# Substitutions in a minibinder against RlpA

The target is the bacterial probable endolytic peptidoglycan transglycosylase RlpA.

Target sequence: MRRLSGTALSAFVLLATGCLAPRPVYRAGPSVTRLLGGFEQRGVASFYGTGFQGRLTASGEVFDMNDMTCAHRTLPFGTILRVENLGNGREATVRVNDRGPFVGGRIIDLSRGAAERLGMLESGTAEVLLRVVGVEDDS

Starting binder sequence: ESEPEKLIKKFLNKKLPKLTPQQKEWTKEFMLILVQIGADKVPKDELIEEIKKFFKDTFGLSEKKQKKYAKKVVKFLRKLFKYLKKNQ

Structure prediction before any mutation:
Amino acid sequence: MRRLSGTALSAFVLLATGCLAPRPVYRAGPSVTRLLGGFEQRGVASFYGTGFQGRLTASGEVFDMNDMTCAHRTLPFGTILRVENLGNGREATVRVNDRGPFVGGRIIDLSRGAAERLGMLESGTAEVLLRVVGVEDDS
Amino acid sequence: ESEPEKLIKKFLNKKLPKLTPQQKEWTKEFMLILVQIGADKVPKDELIEEIKKFFKDTFGLSEKKQKKYAKKVVKFLRKLFKYLKKNQ
Repeated sequence: MRRLSGTALSAFVLLATGCLAPRPVYRAGPSVTRLLGGFEQRGVASFYGTGFQGRLTASGEVFDMNDMTCAHRTLPFGTILRVENLGNGREATVRVNDRGPFVGGRIIDLSRGAAERLGMLESGTAEVLLRVVGVEDDS
Repeated sequence: ESEPEKLIKKFLNKKLPKLTPQQKEWTKEFMLILVQIGADKVPKDELIEEIKKFFKDTFGLSEKKQKKYAKKVVKFLRKLFKYLKKNQ
């Protein structure tokens, strides 16, 4: 590889990537996005421990435990979920920005802010119903 | 375990045997979402591209593997949708 070519290419790549930090990598296409509004899922939720604050999520965002966000194994990043705690009837709206949970039979890991809204901080877990209510626009 | 889930597991083991057990589990869950939302209404080529995106984003598969596996998944899903409509 020529030294001059490598140097020039690196400079152009750095300029291009530095200005346009994009949205999450996986995003559903138009037809799947429209159909996602029929999705429901019931199962156990938990929430992130404090050690995750400031880490990058799978979508490339900095995790902030006070934001209304969640991890889901397969839903497209940017999916907006209404989460109902079936034990107390409380609800919260969260955005998928991470992947998981991968262990323990749970269907969703919530930010601490979402878990607080749902009244599940003391229990650590809750039986929930998830409903897709939208998909976040990239703007 | 539902019948669509059993059929999807058999498909993954037979037609995508090189996926790890974790990759098969995630692919199964994704396919079950597609069944639940009625993805038979999605045009075939668009569904192929959606599944290629899933494999790329979730597993980092090469473009060649994305295309190969997505075509197999779509072929199976279209058969599964026909089966479910006949038996329901």

The structures and outcomes here are all computational: a prediction, not an assay, settles each verdict.

## 1. Gln22Ser/Trp26Met

Would the Gln22Ser/Trp26Met design be preferred over the starting binder for engaging the target?

Yes, it is predicted to bind far better, and it becomes the incumbent, the best design so far and the base for further substitutions. On binder helix 2, Trp26 lies against target Arg73 and Phe102, whereas Met26 only grazes Arg73 and Thr74. Ser22 gives up a faint contact with target Phe102, and binder Phe54 now reaches target Tyr26. A slimmer side chain at 26 may let the helices settle better, but neither substitution can be credited alone.

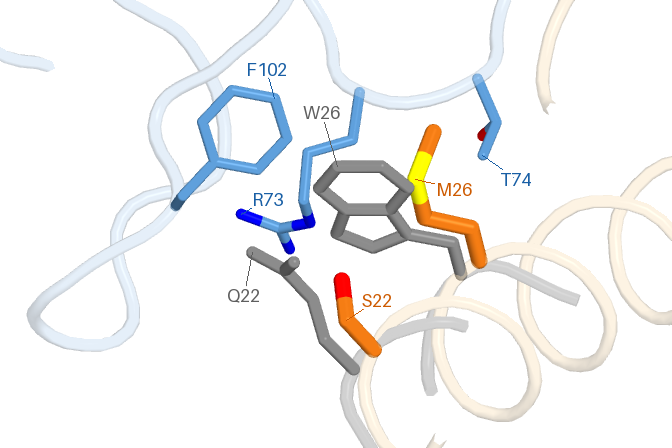
Gln22Ser/Trp26Met beside target Arg73, Thr74 and Phe102, with old side chains gray, new ones orange and target residues blue. Each close-up shows one of several predicted models, with close polar atoms joined by dashes; the text counts only contacts that most of the models share.

## 2. Phe30Ile/Ile37Leu

Does Phe30Ile/Ile37Leu send predicted binding up or down, or leave it flat?

Down, sharply, so the incumbent stays. On binder helix 2, Ile30 meets target Thr74 instead of Tyr26, while Leu37 keeps target Leu35, Leu36 and Phe39 and adds Gly38. Between them, binder Ile33 loses target Thr74 and Leu75. Both substitutions are hydrophobic, which suggests that shape matters on this face too.

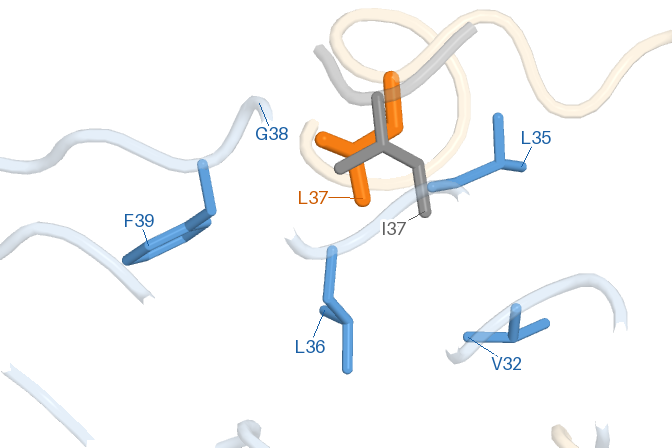
Ile37Leu among target Leu35, Leu36, Gly38 and Phe39.

## 3. Gln36Asn/Lys53Leu

Where does Gln36Asn/Lys53Leu belong: stronger binder, weaker binder, or no change?

Weaker binder, by a wide predicted margin. On helix 2, the shorter Asn36 still hydrogen-bonds to the backbone of target Glu40 but no longer rests on Phe39. On helix 3, Leu53 stays against target Tyr26 but lacks lysine's hydrogen bond to the Arg27 backbone. Either loss could contribute.

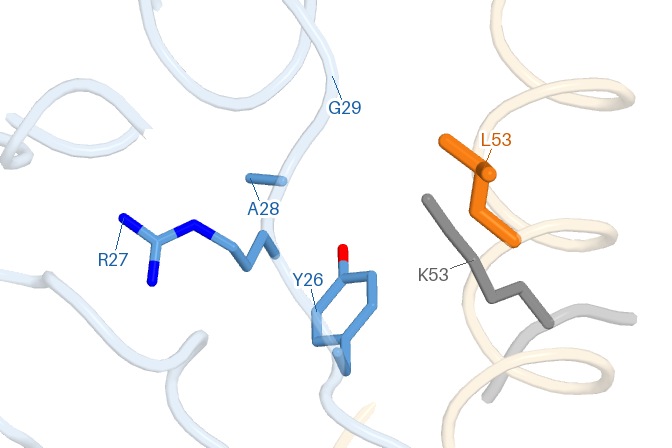
Lys53Leu near target Tyr26 and Arg27.

## 4. Ile33Phe/Glu50Ala

Does Ile33Phe/Glu50Ala represent an improvement in predicted binding?

No, a large regression. Binder Glu50, on helix 3, hydrogen-bonds to target Tyr26 and the Gly29 backbone and lies against Ala28 and Val32. Alanine retains only a nonpolar contact with Tyr26. The larger Phe33 adds target Leu36, but the pose shifts, and binder Phe30 and Phe54 both leave target Tyr26. Lost hydrogen bonds, added bulk or both may be responsible.

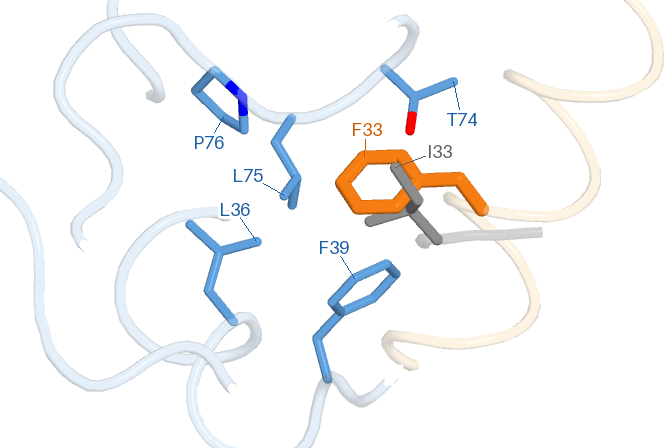
Ile33Phe among target Leu36, Phe39, Thr74 and Leu75.

## 5. Glu50Arg/Phe54Ile

Would Glu50Arg/Phe54Ile be expected to bind any differently from the incumbent?

Yes, far more weakly in the prediction. Both original helix 3 residues touch target Tyr26, and the substitutions reverse a charge and remove an aromatic ring. That plausibly spoils the fit, but the binder cannot be placed reliably, so its new contacts are unknown.

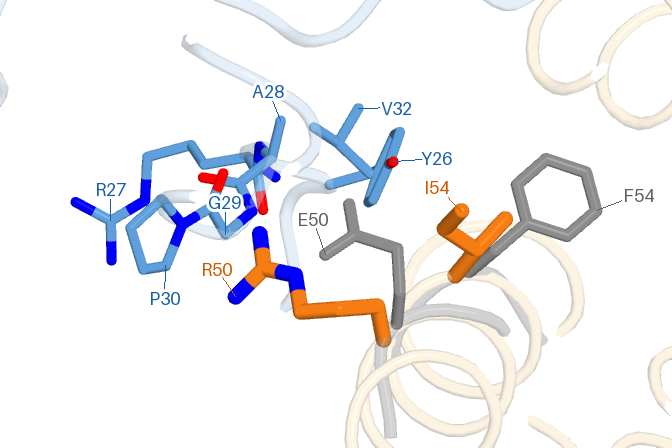
Glu50Arg/Phe54Ile laid onto the earlier design's pose, near target Tyr26, Gly29 and Val32.

## 6. Glu50Met/Asp57Leu

Would Glu50Met/Asp57Leu be preferred over the incumbent?

No, the incumbent is predicted to bind far better. Methionine cannot reproduce the hydrogen bonds of binder Glu50, and leucine replaces a helix 3 aspartate that lies along target Pro24, Val25 and Tyr26. No trustworthy pose emerges, so a need for these acidic groups is only an inference.

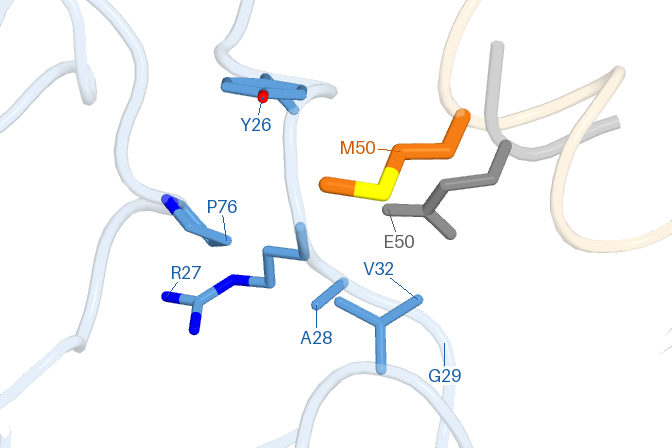
Glu50Met near target Tyr26, Ala28, Gly29 and Val32.

## 7. Glu29Phe/Gly38Arg

Up, down, or flat: how does Glu29Phe/Gly38Arg affect computed binding?

Down, by a lot. Binder Glu29, on helix 2, forms a salt bridge with target Arg73, whereas Phe29 merely brushes Arg73, Thr74 and Phe102. Binder loop position 38 skims target Leu35 both before and after. The lost charge pair is a likely cause, though binder Glu46 and Lys53 also lose hydrogen bonds to the target backbone.

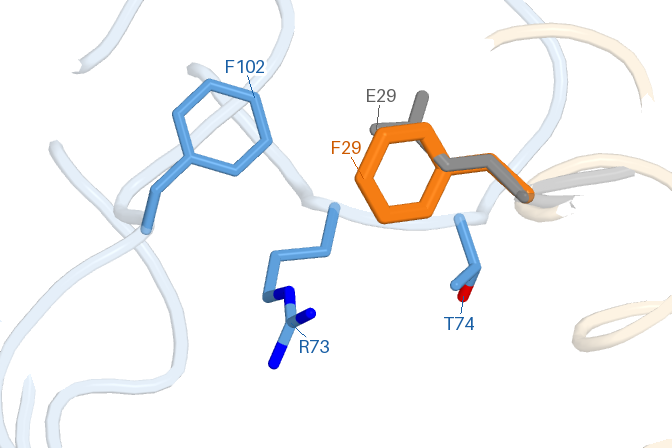
Glu29Phe beside target Arg73, Thr74 and Phe102, with the old binder laid onto the new pose.

## 8. Gln23Glu/Lys53Trp

Which bin fits Gln23Glu/Lys53Trp: stronger binder, weaker binder, or no change?

Stronger binder, as modelled, and both substitutions carry forward. Trp53 gives up the hydrogen bond to the backbone of target Arg27 and lies against Val25 and Tyr26, where a broad ring may suit the largely nonpolar surface. Binder Phe30 also regains target Thr74. Position 23, on binder helix 2, makes no lasting contact in either form, so tryptophan is the likelier contributor, though it is not tested alone.

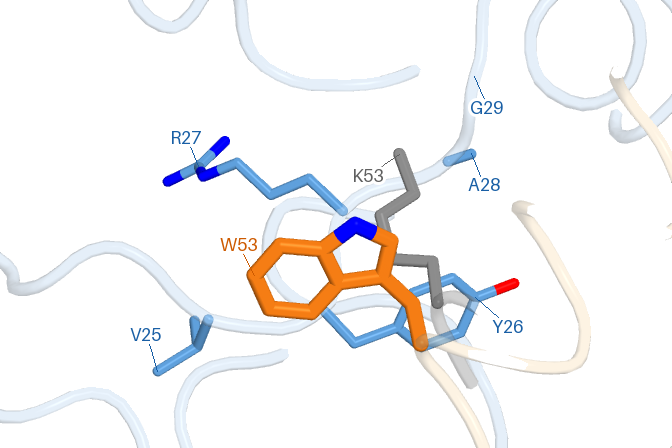
Lys53Trp beside target Val25, Tyr26 and Arg27.

## 9. Phe59Met

Is Phe59Met an improvement in binding to the target?

Yes, a predicted improvement, and it becomes the incumbent. Neither side chain at this helix 3 position has a persistent contact with the target. Elsewhere, binder Asp57 gains target Phe77 and binder Met26 loses target Phe102. The gain belongs to this lone substitution, but the contacts do not clearly explain it; repacking within the binder is one possibility.

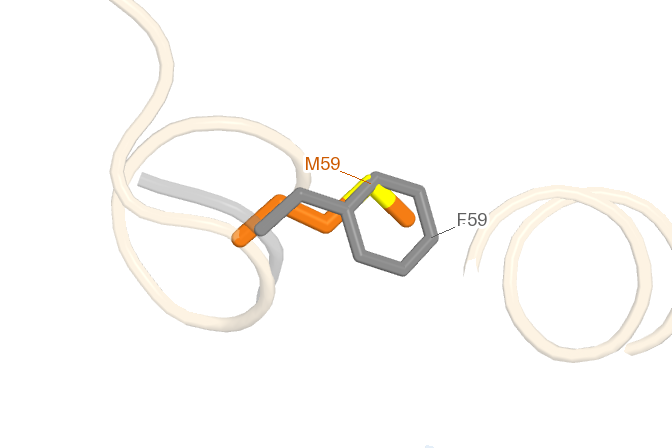
Phe59Met, with no target residue close enough to be drawn.

## 10. Glu29Met/Lys56Arg

Would Glu29Met/Lys56Arg change how tightly the binder holds the target?

Yes, it is predicted to hold far more weakly. Met29 still touches target Arg73 but cannot form the salt bridge. Arg56, on helix 3, keeps its contact with target Pro24 and adds a hydrogen bond to that residue's backbone. The new bond apparently fails to make up for the lost charge pair.

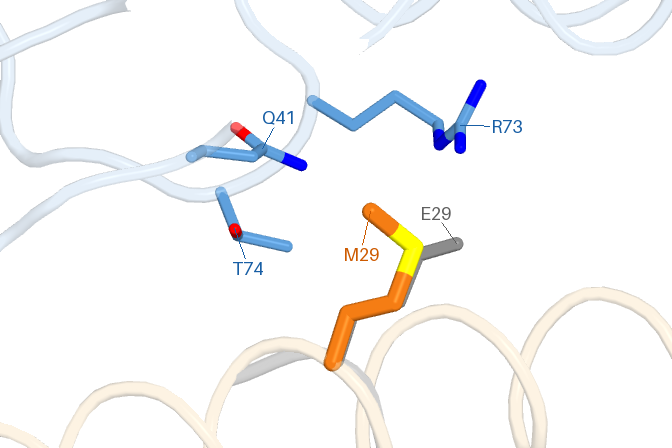
Glu29Met near target Gln41, Arg73 and Thr74.

## 11. Pro43Tyr/Glu50Asp

Would Pro43Tyr/Glu50Asp be favored over the incumbent for engaging the target?

No, the incumbent's computed binding is far better. Asp50 preserves the hydrogen bonds to target Tyr26 and Gly29 but loses contact with Ala28. In the binder loop, Tyr43 lacks proline's light touch on target Ser31, and binder Lys41 comes away from target Leu35. The shorter acid may fit less well, or the loop may depend on proline's rigidity.

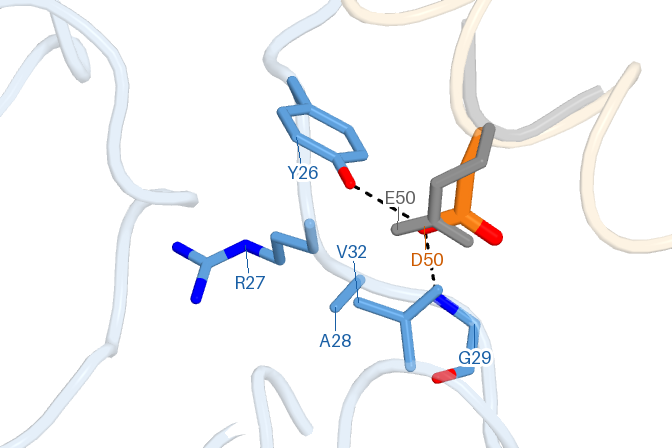
Glu50Asp beside target Tyr26, Ala28, Gly29 and Val32.

## 12. Glu1Met/Trp53Lys

With Glu1Met/Trp53Lys, is predicted binding up, down, or flat?

Down, steeply. In the incumbent, Trp53 covers target Pro24 and Tyr26. Lysine recovers the hydrogen bond to the backbone of target Arg27 but gives up Pro24. The binder's first residue has no stable target contact either way, so the result supports the case for tryptophan from design 8 without isolating it.

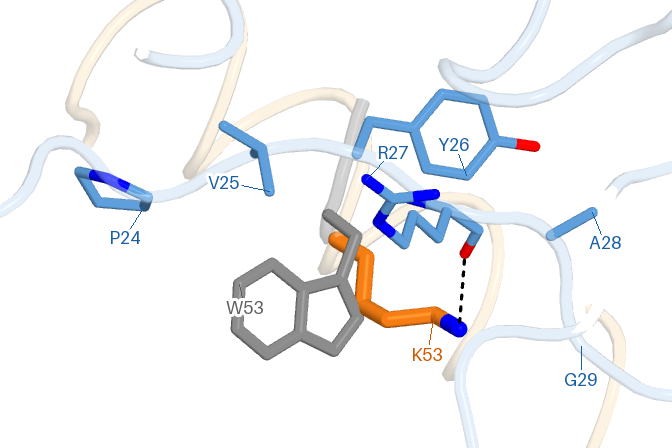
Trp53Lys near target Pro24, Tyr26 and Arg27.

## 13. Val42Thr/Glu46Asn

Does Val42Thr/Glu46Asn count as a stronger binder, a weaker binder, or no change?

A much weaker binder, by prediction. Glu46, on binder helix 3, rests against target Pro30 and Ser31 and hydrogen-bonds to both the side chain and backbone of Ser31. Asn46 keeps only the side-chain bond. Binder loop residue Thr42 meets target Ser31 as valine does, which makes position 46 the likelier cause.

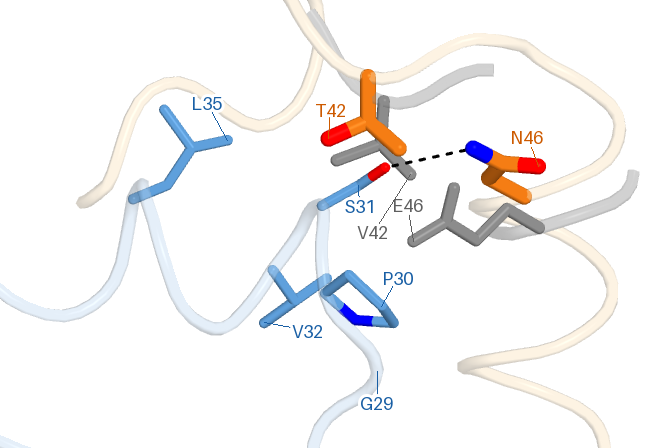
Val42Thr/Glu46Asn beside target Pro30, Ser31 and Val32.

## 14. Val42Gly/Glu50Phe

Does Val42Gly/Glu50Phe improve on the incumbent's modelled binding?

No, it is a major regression. Phe50 touches target Tyr26, Val32 and Pro76 but makes neither of glutamate's hydrogen bonds, and Gly42 only skims target Ser31 and Leu35. Binder Phe30 and Ile33 lose target Tyr26 and Leu75, respectively. A bulky ring seems a poor replacement for a polar anchor, although a looser loop could also contribute.

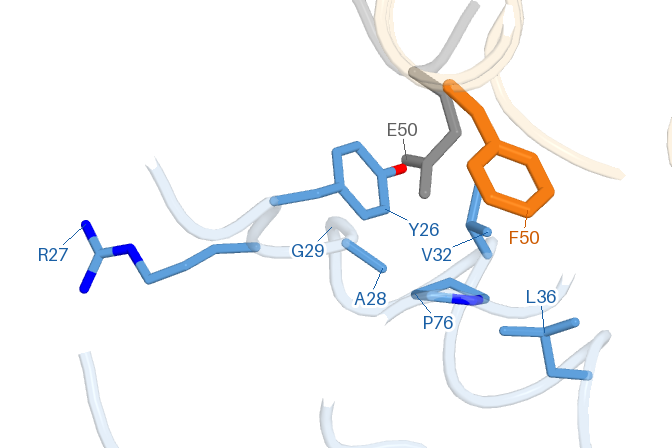
Glu50Phe among target Tyr26, Val32 and Pro76.

## 15. Glu46Thr/Glu50Gln

Would Glu46Thr/Glu50Gln engage the target any differently from the incumbent?

Yes, it is expected to bind far more weakly. Thr46 loses both hydrogen bonds to target Ser31. Gln50 bonds to the backbone of target Arg27 and Gly29 but no longer engages Tyr26. An amide of similar length may be no substitute for the carboxylate, though the losses at binder position 46 could matter as much.

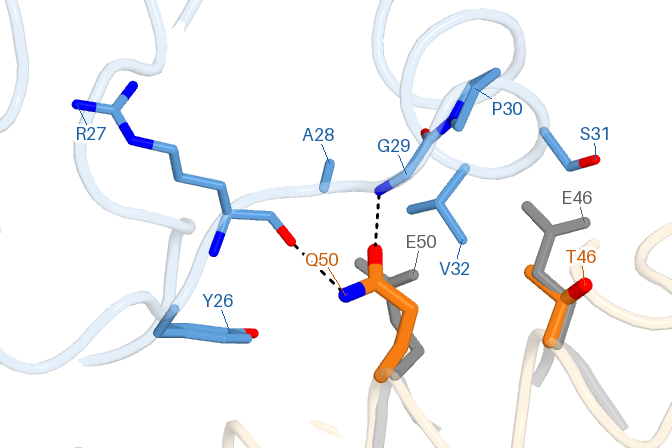
Glu46Thr/Glu50Gln near target Tyr26, Arg27, Gly29 and Ser31.

## 16. Glu29Met/Phe54Tyr

Is Glu29Met/Phe54Tyr preferable to the incumbent?

No, the incumbent is predicted to bind much better. Met29 only grazes target Arg73 and Thr74, while binder position 54 switches from target Thr74 to Tyr26 and binder Asp57 loses target Phe77. The missing salt bridge is shared with designs 7 and 10, making it the simplest explanation, though tyrosine may carry its own cost.

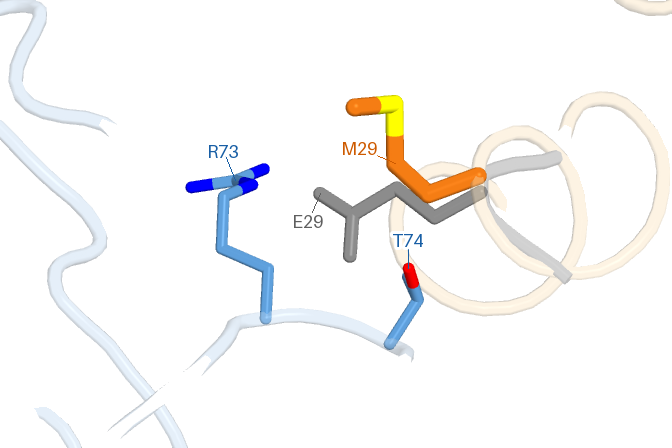
Glu29Met beside target Arg73 and Thr74, with the old binder laid onto the new pose.

## 17. Ala39Asp/Asp57Lys

Up, down, or flat: what does Ala39Asp/Asp57Lys do to predicted binding?

Down, by a large margin. In the incumbent, Asp57 lies against target Tyr26 and Phe77 and forms a salt bridge with Arg99. The binder now adopts a different pose, with Lys57 just brushing target Pro24 and Asp138. Binder loop position 39 loses its slight contact with target Leu35. Repulsion between lysine and target Arg99 is a plausible cause, but the two substitutions are not separated.

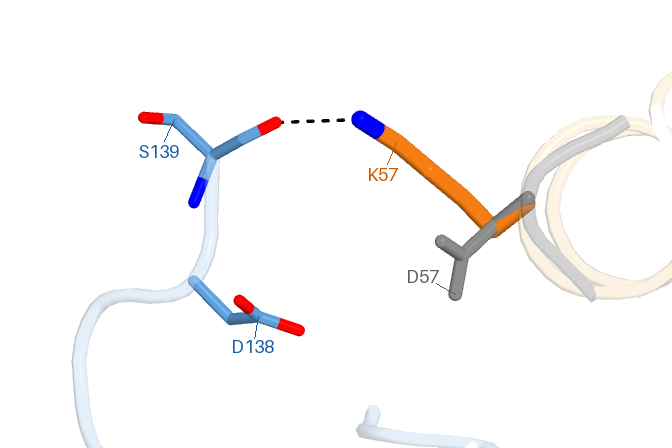
Asp57Lys near target Asp138 and Ser139, with the old binder laid onto the new pose.

## The final design and the target's preferences

The best overall is design 9, which carries Gln22Ser/Gln23Glu/Trp26Met/Lys53Trp/Phe59Met. It is predicted to bind far better than the starting binder, and its interface is modelled with confidence.

Final binder sequence: ESEPEKLIKKFLNKKLPKLTPSEKEMTKEFMLILVQIGADKVPKDELIEEIKWFFKDTMGLSEKKQKKYAKKVVKFLRKLFKYLKKNQ

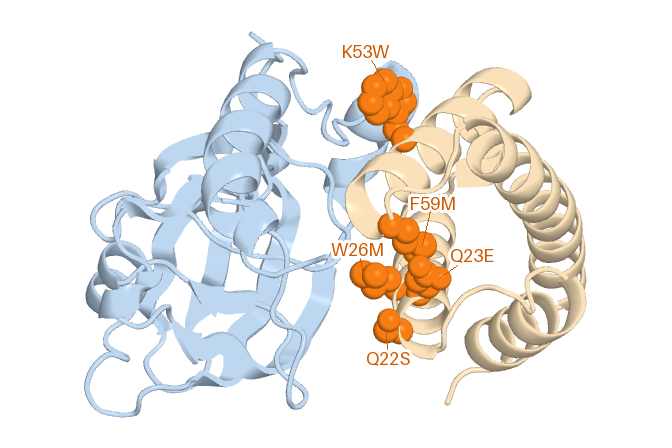
The whole final complex, with the target pale blue, the binder pale orange and side chains that differ from the start as orange spheres.

The predictions favor a hydrophobic face supported by well-placed acids. On binder helix 2, Phe30 meets target Tyr26 and Thr74, while Ile33 and Ile37 together cover target Leu35, Leu36, Phe39 and Leu75. Binder Gln36 is long enough to reach both target Phe39 and the Glu40 backbone. On helix 3, tryptophan at 53 appears to suit target Pro24 and Tyr26. Methionine is favored over phenylalanine at 59, apparently indirectly, and binder Ser22 and Met26 are favored as a pair.

The binder acids to keep are Glu29 for target Arg73, Glu46 for target Ser31, Glu50 for target Tyr26 and Gly29, and Asp57 for target Arg99. Every design that replaces one fares far worse, although each also carries a second substitution. The predictions therefore argue against neutralizing, reversing or shortening these side chains, and against assuming that one hydrophobic residue can stand in for another on helix 2.